Designing a minibinder against ACYPI004069

Let's begin with an isoleucine. It sits on a strand of our target, the ACYPI004069 protein from Neoptera, and offers a partner both a greasy side chain to lean on and a backbone to hydrogen bond with. Our binder is a 64-residue miniprotein that meets this strand with an N-terminal loop and two helices.

Here is the target: MADQQQYFLKWNDYQSNMVSSFKHLRNEKSFTDVTLACEGQTCKAHKMVLSACSPYFKALLEENPSKHPIIILKDVPFSHLQSILEFMYAGEVNISQEQLPAFLKTADRLKVKGLAEAPQTIKKD

And here is the starting binder: SSEEEIEFEPDLSEEEEKELKSMYEYIEKNADKMSDEEYLKAQREFLRKQDEIYERNEKKKEKN

In silico complex, binder last:
């Protein structure tokens, strides 16, 4: 029976380490495979993260399997795009009270999970 | 600002790059005048053209 033993191994900080790892990969532009463009500016990201966090991006990316597509965003301020990407990769972001209504409208148009469909934690500072 | 140029995949012909850049600039310039439906259609055409060009160029690499 000793040759039938199994061992339970667990990585207790798995989620936090994966979040940190994906943020690091984006910051280094490692394995990025999509370019997002708005207001004449661009940034790079991962199709997997965009698709996991937004049905809007998932649909576009599934229909268009090119290796490194360029997606242009309508009516998206570049600052909102940067904040949306921060939220997708980290699960949190700081938004000024002045910008919050417009930011949430942008997130809703892009169908960003956690911002568009369900109550999220919004804390006044 | 629009001072930085968009970067496309390497190995595009001059004509291919010009075509993609033209589509990109058309959407960028006119997005605020498009309805959401018009915009989505233009975006999908742009992505479809990208797919077409890249697939064609991948076939060239396989032959060479």
């Amino acid at each position: 029976m000793a040759d039938q033993q199994q061992y339970f191994l667990k990585w207790n900080d798995y989620q936090s380490n994966m979040v940190s790892s994906f943020k690091h990969l984006r910051n280094e532009k490692s394995f990025t495979d999509v370019t997002l463009a708005c207001e004449g500016q661009t940034c790079k990201a991962h199709k997997m993260v965009l698709s996991a966090c937004s049905p809007y991006f998932k649909a576009l990316l599934e229909e268009n399997p090119s290796k490194h597509p360029i997606i242009i965003l309508k009516d998206v301020p570049f600052s909102h795009l940067q904040s949306i990407l921060e939220f997708m990769y980290a699960g949190e972001v700081n938004i000024s009270q002045e910008q919050l209504p417009a930011f949430l409208k942008t997130a809703d148009r892009l169908k960003v999970k956690g911002l568009a469909e369900a109550p999220q934690t919004i804390k006044k500072d | 600002s629009s001072e930085e140029e968009i970067e496309f995949e390497p190995d595009l012909s001059e004509e291919e790059e010009k075509e993609l850049k033209s589509m990109y600039e058309y959407i960028e310039k006119n997005a605020d005048k498009m309805s959401d439906e018009e915009y989505l259609k233009a975006q999908r055409e742009f992505l479809r053209k990208q797919d077409e060009i890249y697939e064609r160029n991948e076939k060239k690499k396989e032959k060479n």

Every structure here is modeled, and every verdict on binding is a prediction drawn from those models, with nothing measured.

Our isoleucine is the target's Ile72, in a strand running from Ile70 to Leu73. The binder's second helix lies against it and reaches the target loop around Asn64 and Ser66. Each variant is made from the best design so far, which we call the baseline.

We start with Tyr24→Leu + Gln50→Tyr. Tyr24, in the binder's first helix, rests on target Ala37 and Ile72, while Gln50, in the second, lies against target Ile70 and hydrogen bonds to its backbone. Against the target, the prediction is strongly unfavorable. The variant finds no reliable placement, so we have no new contacts to read. Losing either the ring or the amide could be responsible, and we keep neither edit.

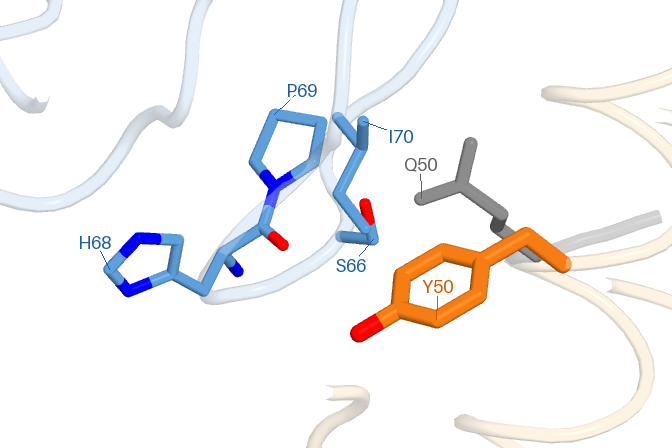
Gln50→Tyr, laid onto the earlier design's pose, with the old side chain in gray, the new one in orange, and target Ser66, His68, Pro69 and Ile70 in blue. Dashes in these pictures mark polar contacts in a single prediction; only those that persist from model to model count as bonds in the text.

Next is Tyr39→Phe, in the second helix. The tyrosine covers target Ile72, Leu73 and Lys74 and hydrogen bonds to the Ile72 backbone. For this variant, the predicted affinity improves greatly. Phenylalanine keeps the packing and gives up the hydrogen bond, so the contacts alone don't explain the gain. Perhaps burying the hydroxyl costs more than its bond repays. This becomes the baseline.

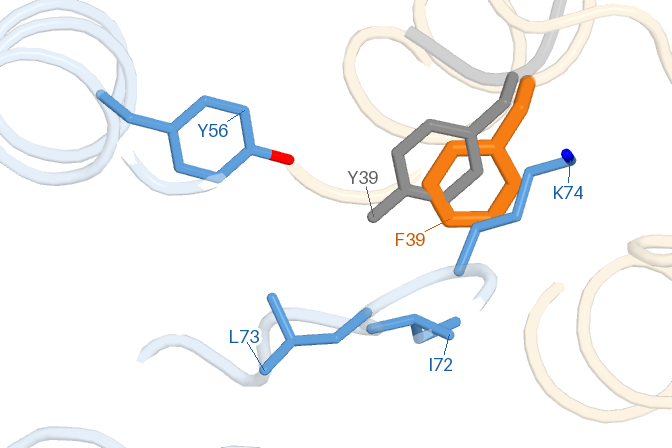
Tyr39→Phe beside target Tyr56, Ile72, Leu73 and Lys74.

Now take Glu9→Asp, in the N-terminal loop, where the glutamate leans on target Lys67. The computed effect on binding is neutral. The shorter aspartate has no lasting contact, while binder Ile6 picks up target Thr42 and binder Tyr54 picks up Lys67. The glutamate's contact seems dispensable, and the baseline stays.

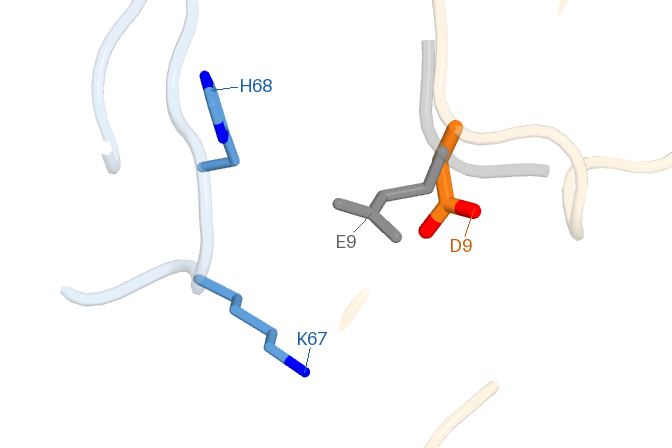
Glu9→Asp with target Lys67 and His68.

Consider Glu9→Phe + Phe39→Leu. Again Glu9 touches target Lys67, and Phe39 covers target Ile72, Leu73 and Lys74. If the binder takes on this pair, its engagement is expected to be severely impaired. No dependable bound arrangement emerges. Leucine may be a poor substitute for a flat ring, but the new phenylalanine in the loop could also be at fault. We leave both behind.

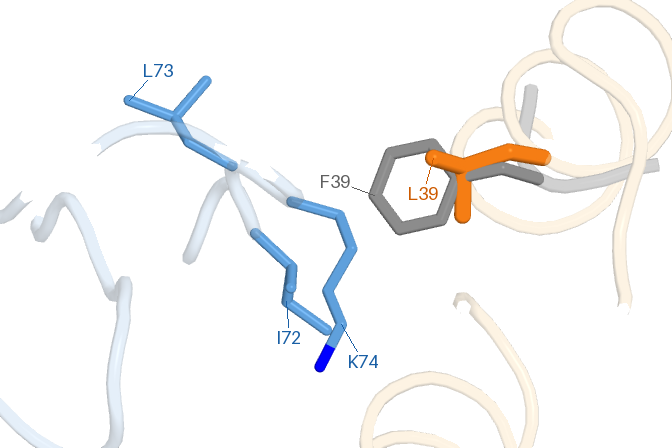
Phe39→Leu with target Ile72, Leu73 and Lys74.

What about Phe39→Lys, replacing that same ring over target Ile72, Leu73 and Lys74? For the binder carrying it, modeled association is heavily disfavored relative to the baseline. The binder cannot be placed with confidence. A plausible reading is that lysine removes the aromatic surface and brings a positive charge to a greasy patch beside the target's own Lys74. Phe39 stays.

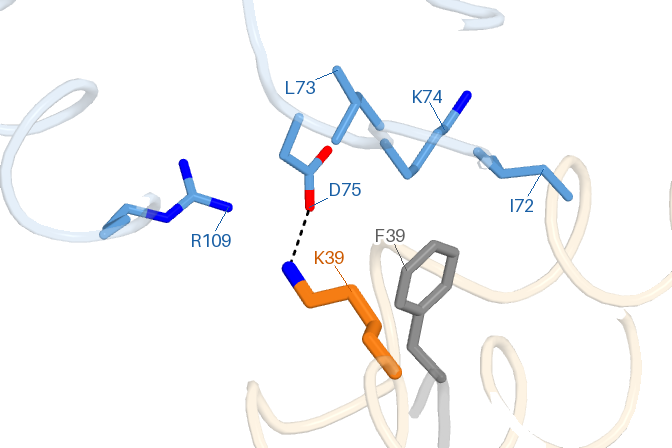
Phe39→Lys with target Ile72, Leu73, Lys74, Asp75 and Arg109.

Back in the binder's loop, Glu7→Thr replaces a residue that only grazes target Lys44 and Ile70. Assessed against the target, this variant shows essentially no change in predicted affinity. Threonine still brushes Ile70. Neither side chain appears to contribute much here, and the edit is not carried forward.

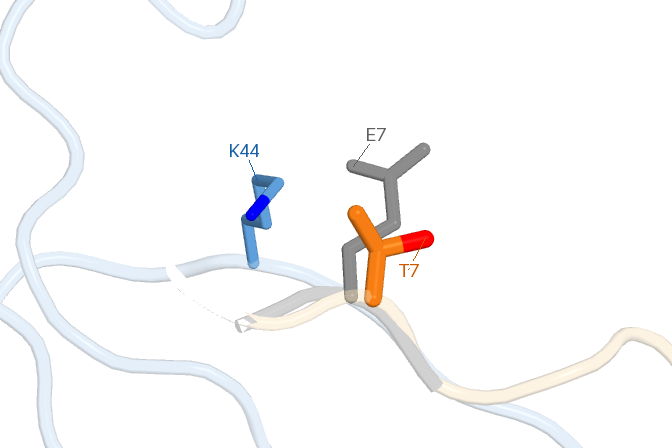
Glu7→Thr with target Lys44.

Now Gln43→Asn, in the second helix. The glutamine lies against target Ile71 and Ile72 and hydrogen bonds to the Ile72 backbone. For this edit and this target, the prediction is very unfavorable. Asparagine keeps the bond and the Ile72 packing but loses Ile71. Elsewhere, binder Asp36 loses a salt bridge to target Arg109, and binder Glu58 comes against target Lys67. With an amide one carbon shorter, the helix may have to shift to make the same bond. We keep glutamine.

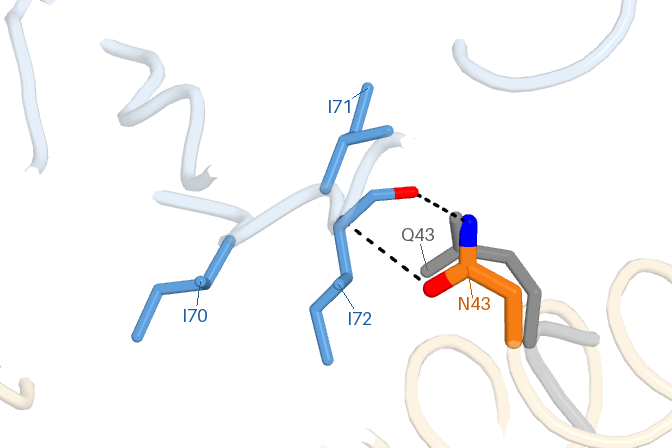
Gln43→Asn with target Ile70, Ile71 and Ile72.

Near the binder's N terminus we have Glu3→Pro, at a loop position with no persistent target contact. The modeled effect is neutral for binding. Proline just reaches target Gly40, and binder Gln50 settles against target Ile70. This end of the chain is probably too peripheral for its charge or stiffness to matter, and the baseline is unchanged.

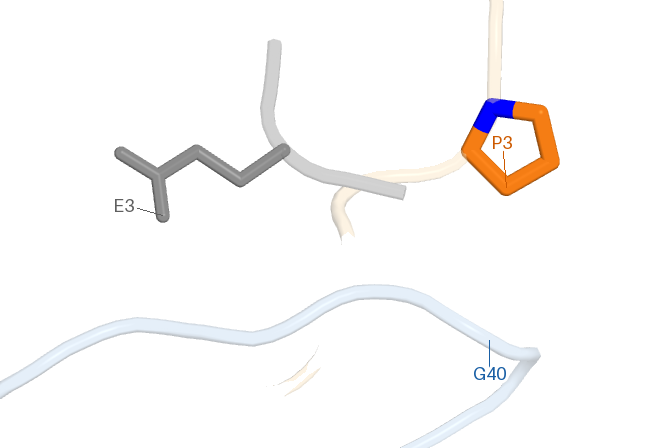
Glu3→Pro near target Gly40, with the old binder laid onto the new pose.

Next comes Phe39→Trp, where the binder's phenyl ring meets target Ile72, Leu73 and Lys74. If the binder takes on tryptophan, its engagement is predicted to be badly impaired. The new ring touches the same residues, but its surroundings change. Binder Asp36 leaves both its salt bridge with target Arg109 and its like-charged neighbor, target Asp75, and binder Gln43 loses target Ile71. Meanwhile the backbone of binder Met34 bonds to target Lys74, and binder Gln50 gains target Ile70. The larger ring likely nudges the helix out of its seat, so we stay with phenylalanine.

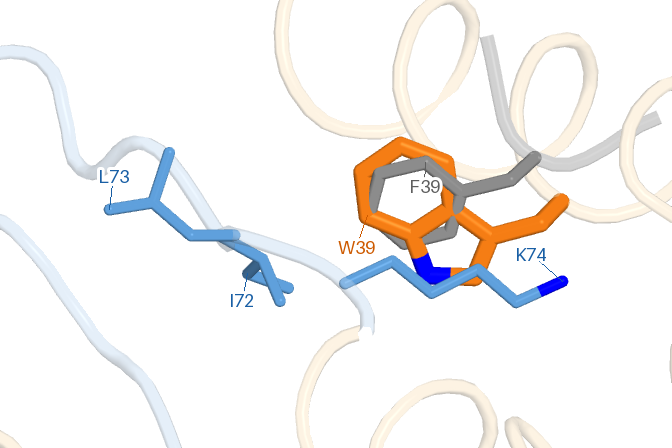
Phe39→Trp with target Ile72, Leu73 and Lys74.

Ile6→Val trims a binder loop residue that rests on target Ile70. Set against the target, the variant gives about the same computed affinity. Valine only skims target Thr42 and Ile70, while binder Gln50 gains packing on Ile70, which may make up the difference. We keep the baseline.

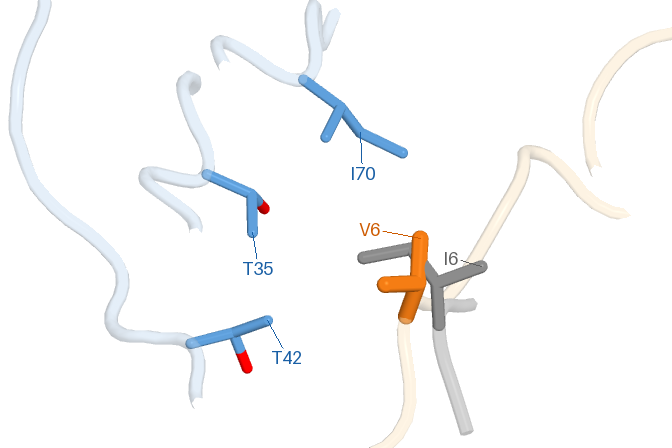
Ile6→Val with target Thr35, Thr42 and Ile70.

Moving to the first helix, Ala31→Ile replaces a methyl group that hardly reaches target Lys74. Against the target, the prediction is favorable. Isoleucine makes fuller contact with Lys74, although binder Asp51 stops packing against target Ser66. A lysine has a long hydrocarbon stem beneath its charge, and the larger side chain probably takes advantage of it. Ile31 joins Phe39 in the baseline.

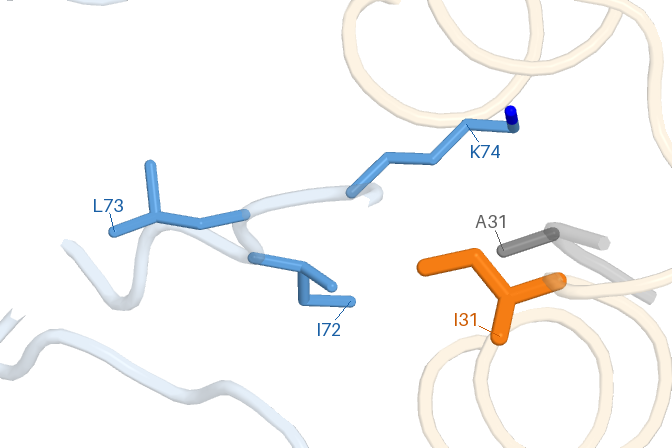
Ala31→Ile with target Ile72, Leu73 and Lys74.

Now Gln43→Phe. In this baseline, the glutamine touches target Ile72 and hydrogen bonds to its backbone. For this variant, predicted affinity declines sharply, and no trustworthy pose is found. A phenyl ring cannot make that hydrogen bond and may be too bulky besides. Together with the asparagine result, this suggests the position needs both a polar tip and a particular reach. Gln43 remains.

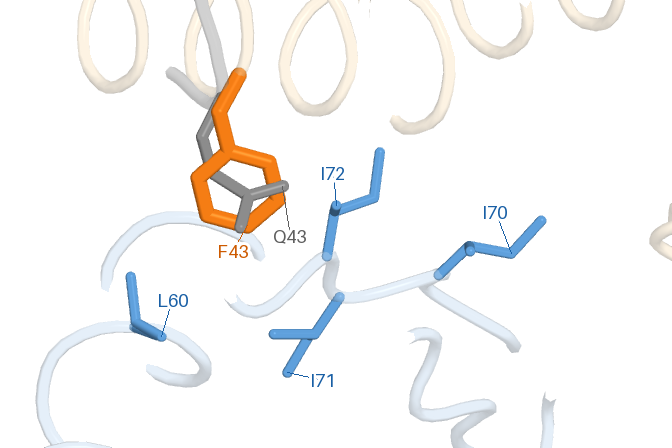
Gln43→Phe with target Leu60, Ile70, Ile71 and Ile72.

Glu7→Thr comes up again, now with Ile31 in the binder and the loop glutamate only brushing target Ile70. Its predicted effect on binding is neutral. Threonine makes the same faint contact, presumably too marginal to matter, and we leave the edit out.

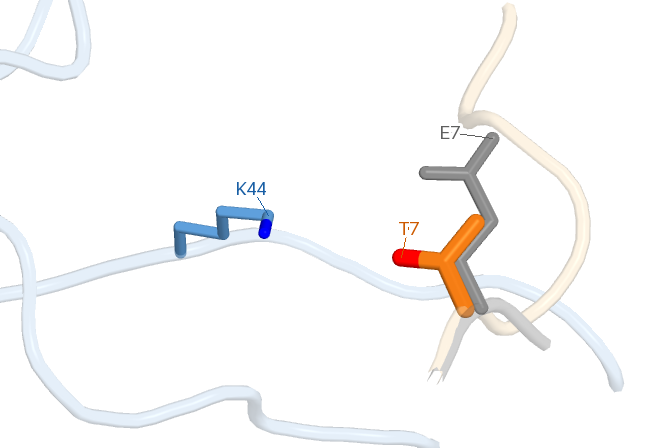
Glu7→Thr shown with target Lys44.

Take Glu9→Asp + Asp51→Phe. The loop's Glu9 now rests on target His68. Asp51, in the second helix, lies against target Asn64 and Pro65 and hydrogen bonds to both the side chain and backbone of Ser66. For this variant, modeled affinity improves. Asp9 has no steady partner. Phe51 lies on Asn64 and Pro65, with a backbone hydrogen bond to Ser66, and binder Leu47 gains target Leu60. Aromatic rings often sit well on proline, and Glu9→Asp was neutral earlier, so Phe51 is the likelier cause, though it is never tested alone. Both edits enter the baseline.

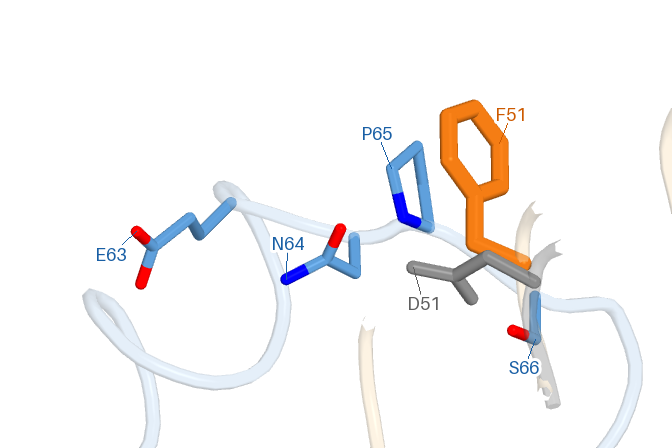
Asp51→Phe with target Glu63, Asn64, Pro65 and Ser66.

Next is Glu28→Asp + Arg44→Glu. Glu28, in the first helix, grazes target Gly40, and Arg44, in the second, forms a salt bridge with target Glu63. The computed effect is neutral for binding. Asp28 still grazes Gly40, Glu44 has no stable contact, and binder Leu47 and Phe51 lose target Leu60 and Asn64, respectively. The contacts don't explain why this costs so little, although salt bridges exposed to water are often weak. The baseline stands.

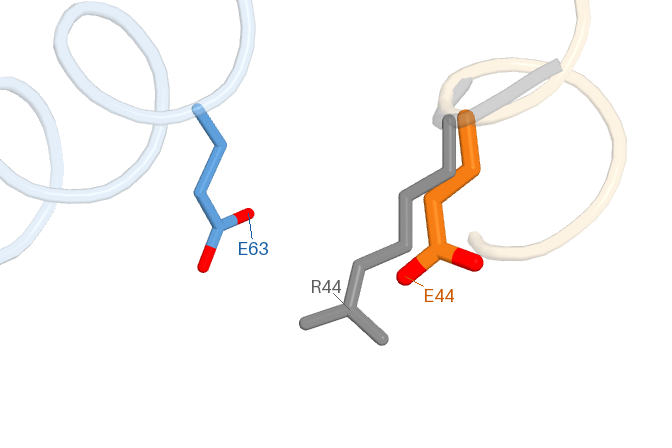
Arg44→Glu with target Glu63.

Ser35→Ala sits in the loop between the binder's helices, where serine lightly touches target Lys74. If the binder takes on this edit, its engagement is expected to be preserved. Alanine makes no consistent contact, which suggests the hydroxyl was doing little. We don't carry it forward.

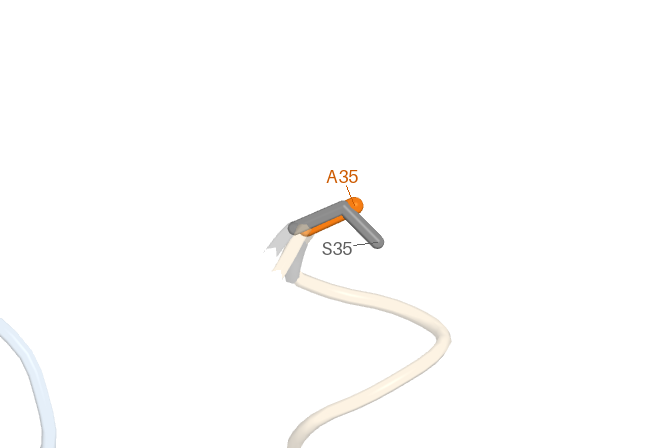
Ser35→Ala, with no target residue close enough to be drawn.

Now Ile6→Leu + Ile31→Ala. The loop's Ile6 rests on target Thr42 and Ile70, and Ile31, in the first helix, on target Lys74. For the binder carrying both edits, predicted association is on par with the baseline. Leucine keeps the same partners, while alanine scarcely reaches Lys74. Binder Arg44 gains packing on target Glu63, binder Glu7 loses a salt bridge to target Lys44, and binder Leu47 loses target Asn64. Leucine may offset the loss of Ile31, or Ile31 may matter less in this background, and we cannot tell which. The baseline stays.

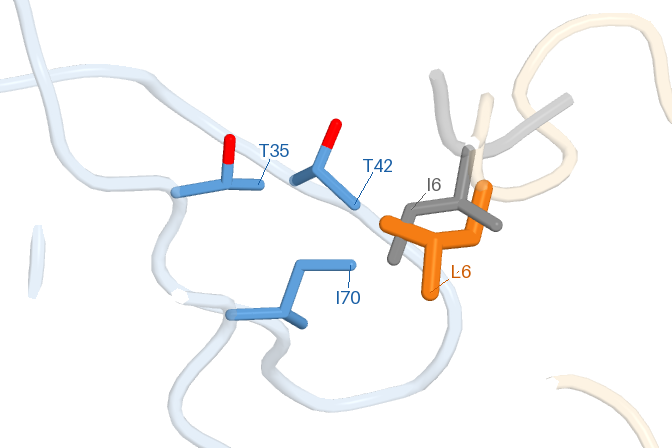
Ile6→Leu with target Thr35, Thr42 and Ile70.

Our best design, then, carries Glu9→Asp + Ala31→Ile + Tyr39→Phe + Asp51→Phe. It is predicted to bind far better than the start, with a confidently modeled interface.

Here is its sequence: SSEEEIEFDPDLSEEEEKELKSMYEYIEKNIDKMSDEEFLKAQREFLRKQFEIYERNEKKKEKN

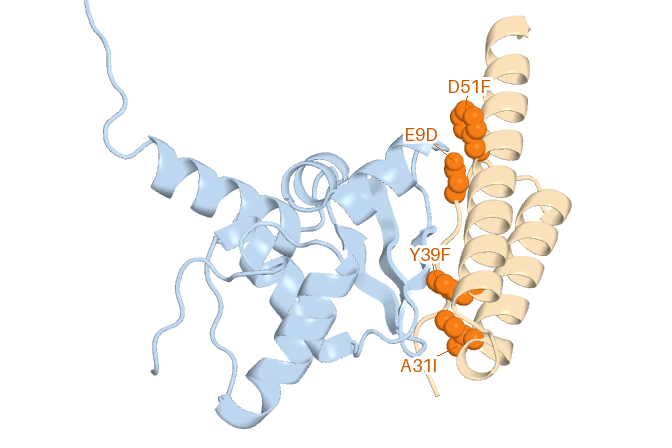
The whole final complex, with the target in pale blue, the binder in pale orange, and the side chains that differ from the start as orange spheres.

So what does this target want? The predictions favor nonpolar cover over its strand, together with hydrogen bonds to that strand's backbone. In the model, binder Ile6, Phe8, Tyr24, Ile27, Phe39 and Phe46 cover target Ile70 and Ile72, while binder Gln43 and Gln50 supply the bonds. The clearest preferences are phenylalanine at binder position 39, well ahead of tyrosine, tryptophan and lysine, and glutamine at 43, well ahead of asparagine and phenylalanine.

Around that center, the predictions more tentatively favor isoleucine at binder position 31, against target Lys74, and phenylalanine at 51, against target Asn64 and Pro65. They are largely indifferent to the single edits tried in the binder's loops, and they tolerate losing the salt bridge to target Glu63. What they advise against is adding charge or bulk at binder position 39, shortening or removing the amide at 43, and giving up Tyr24 and Gln50 together.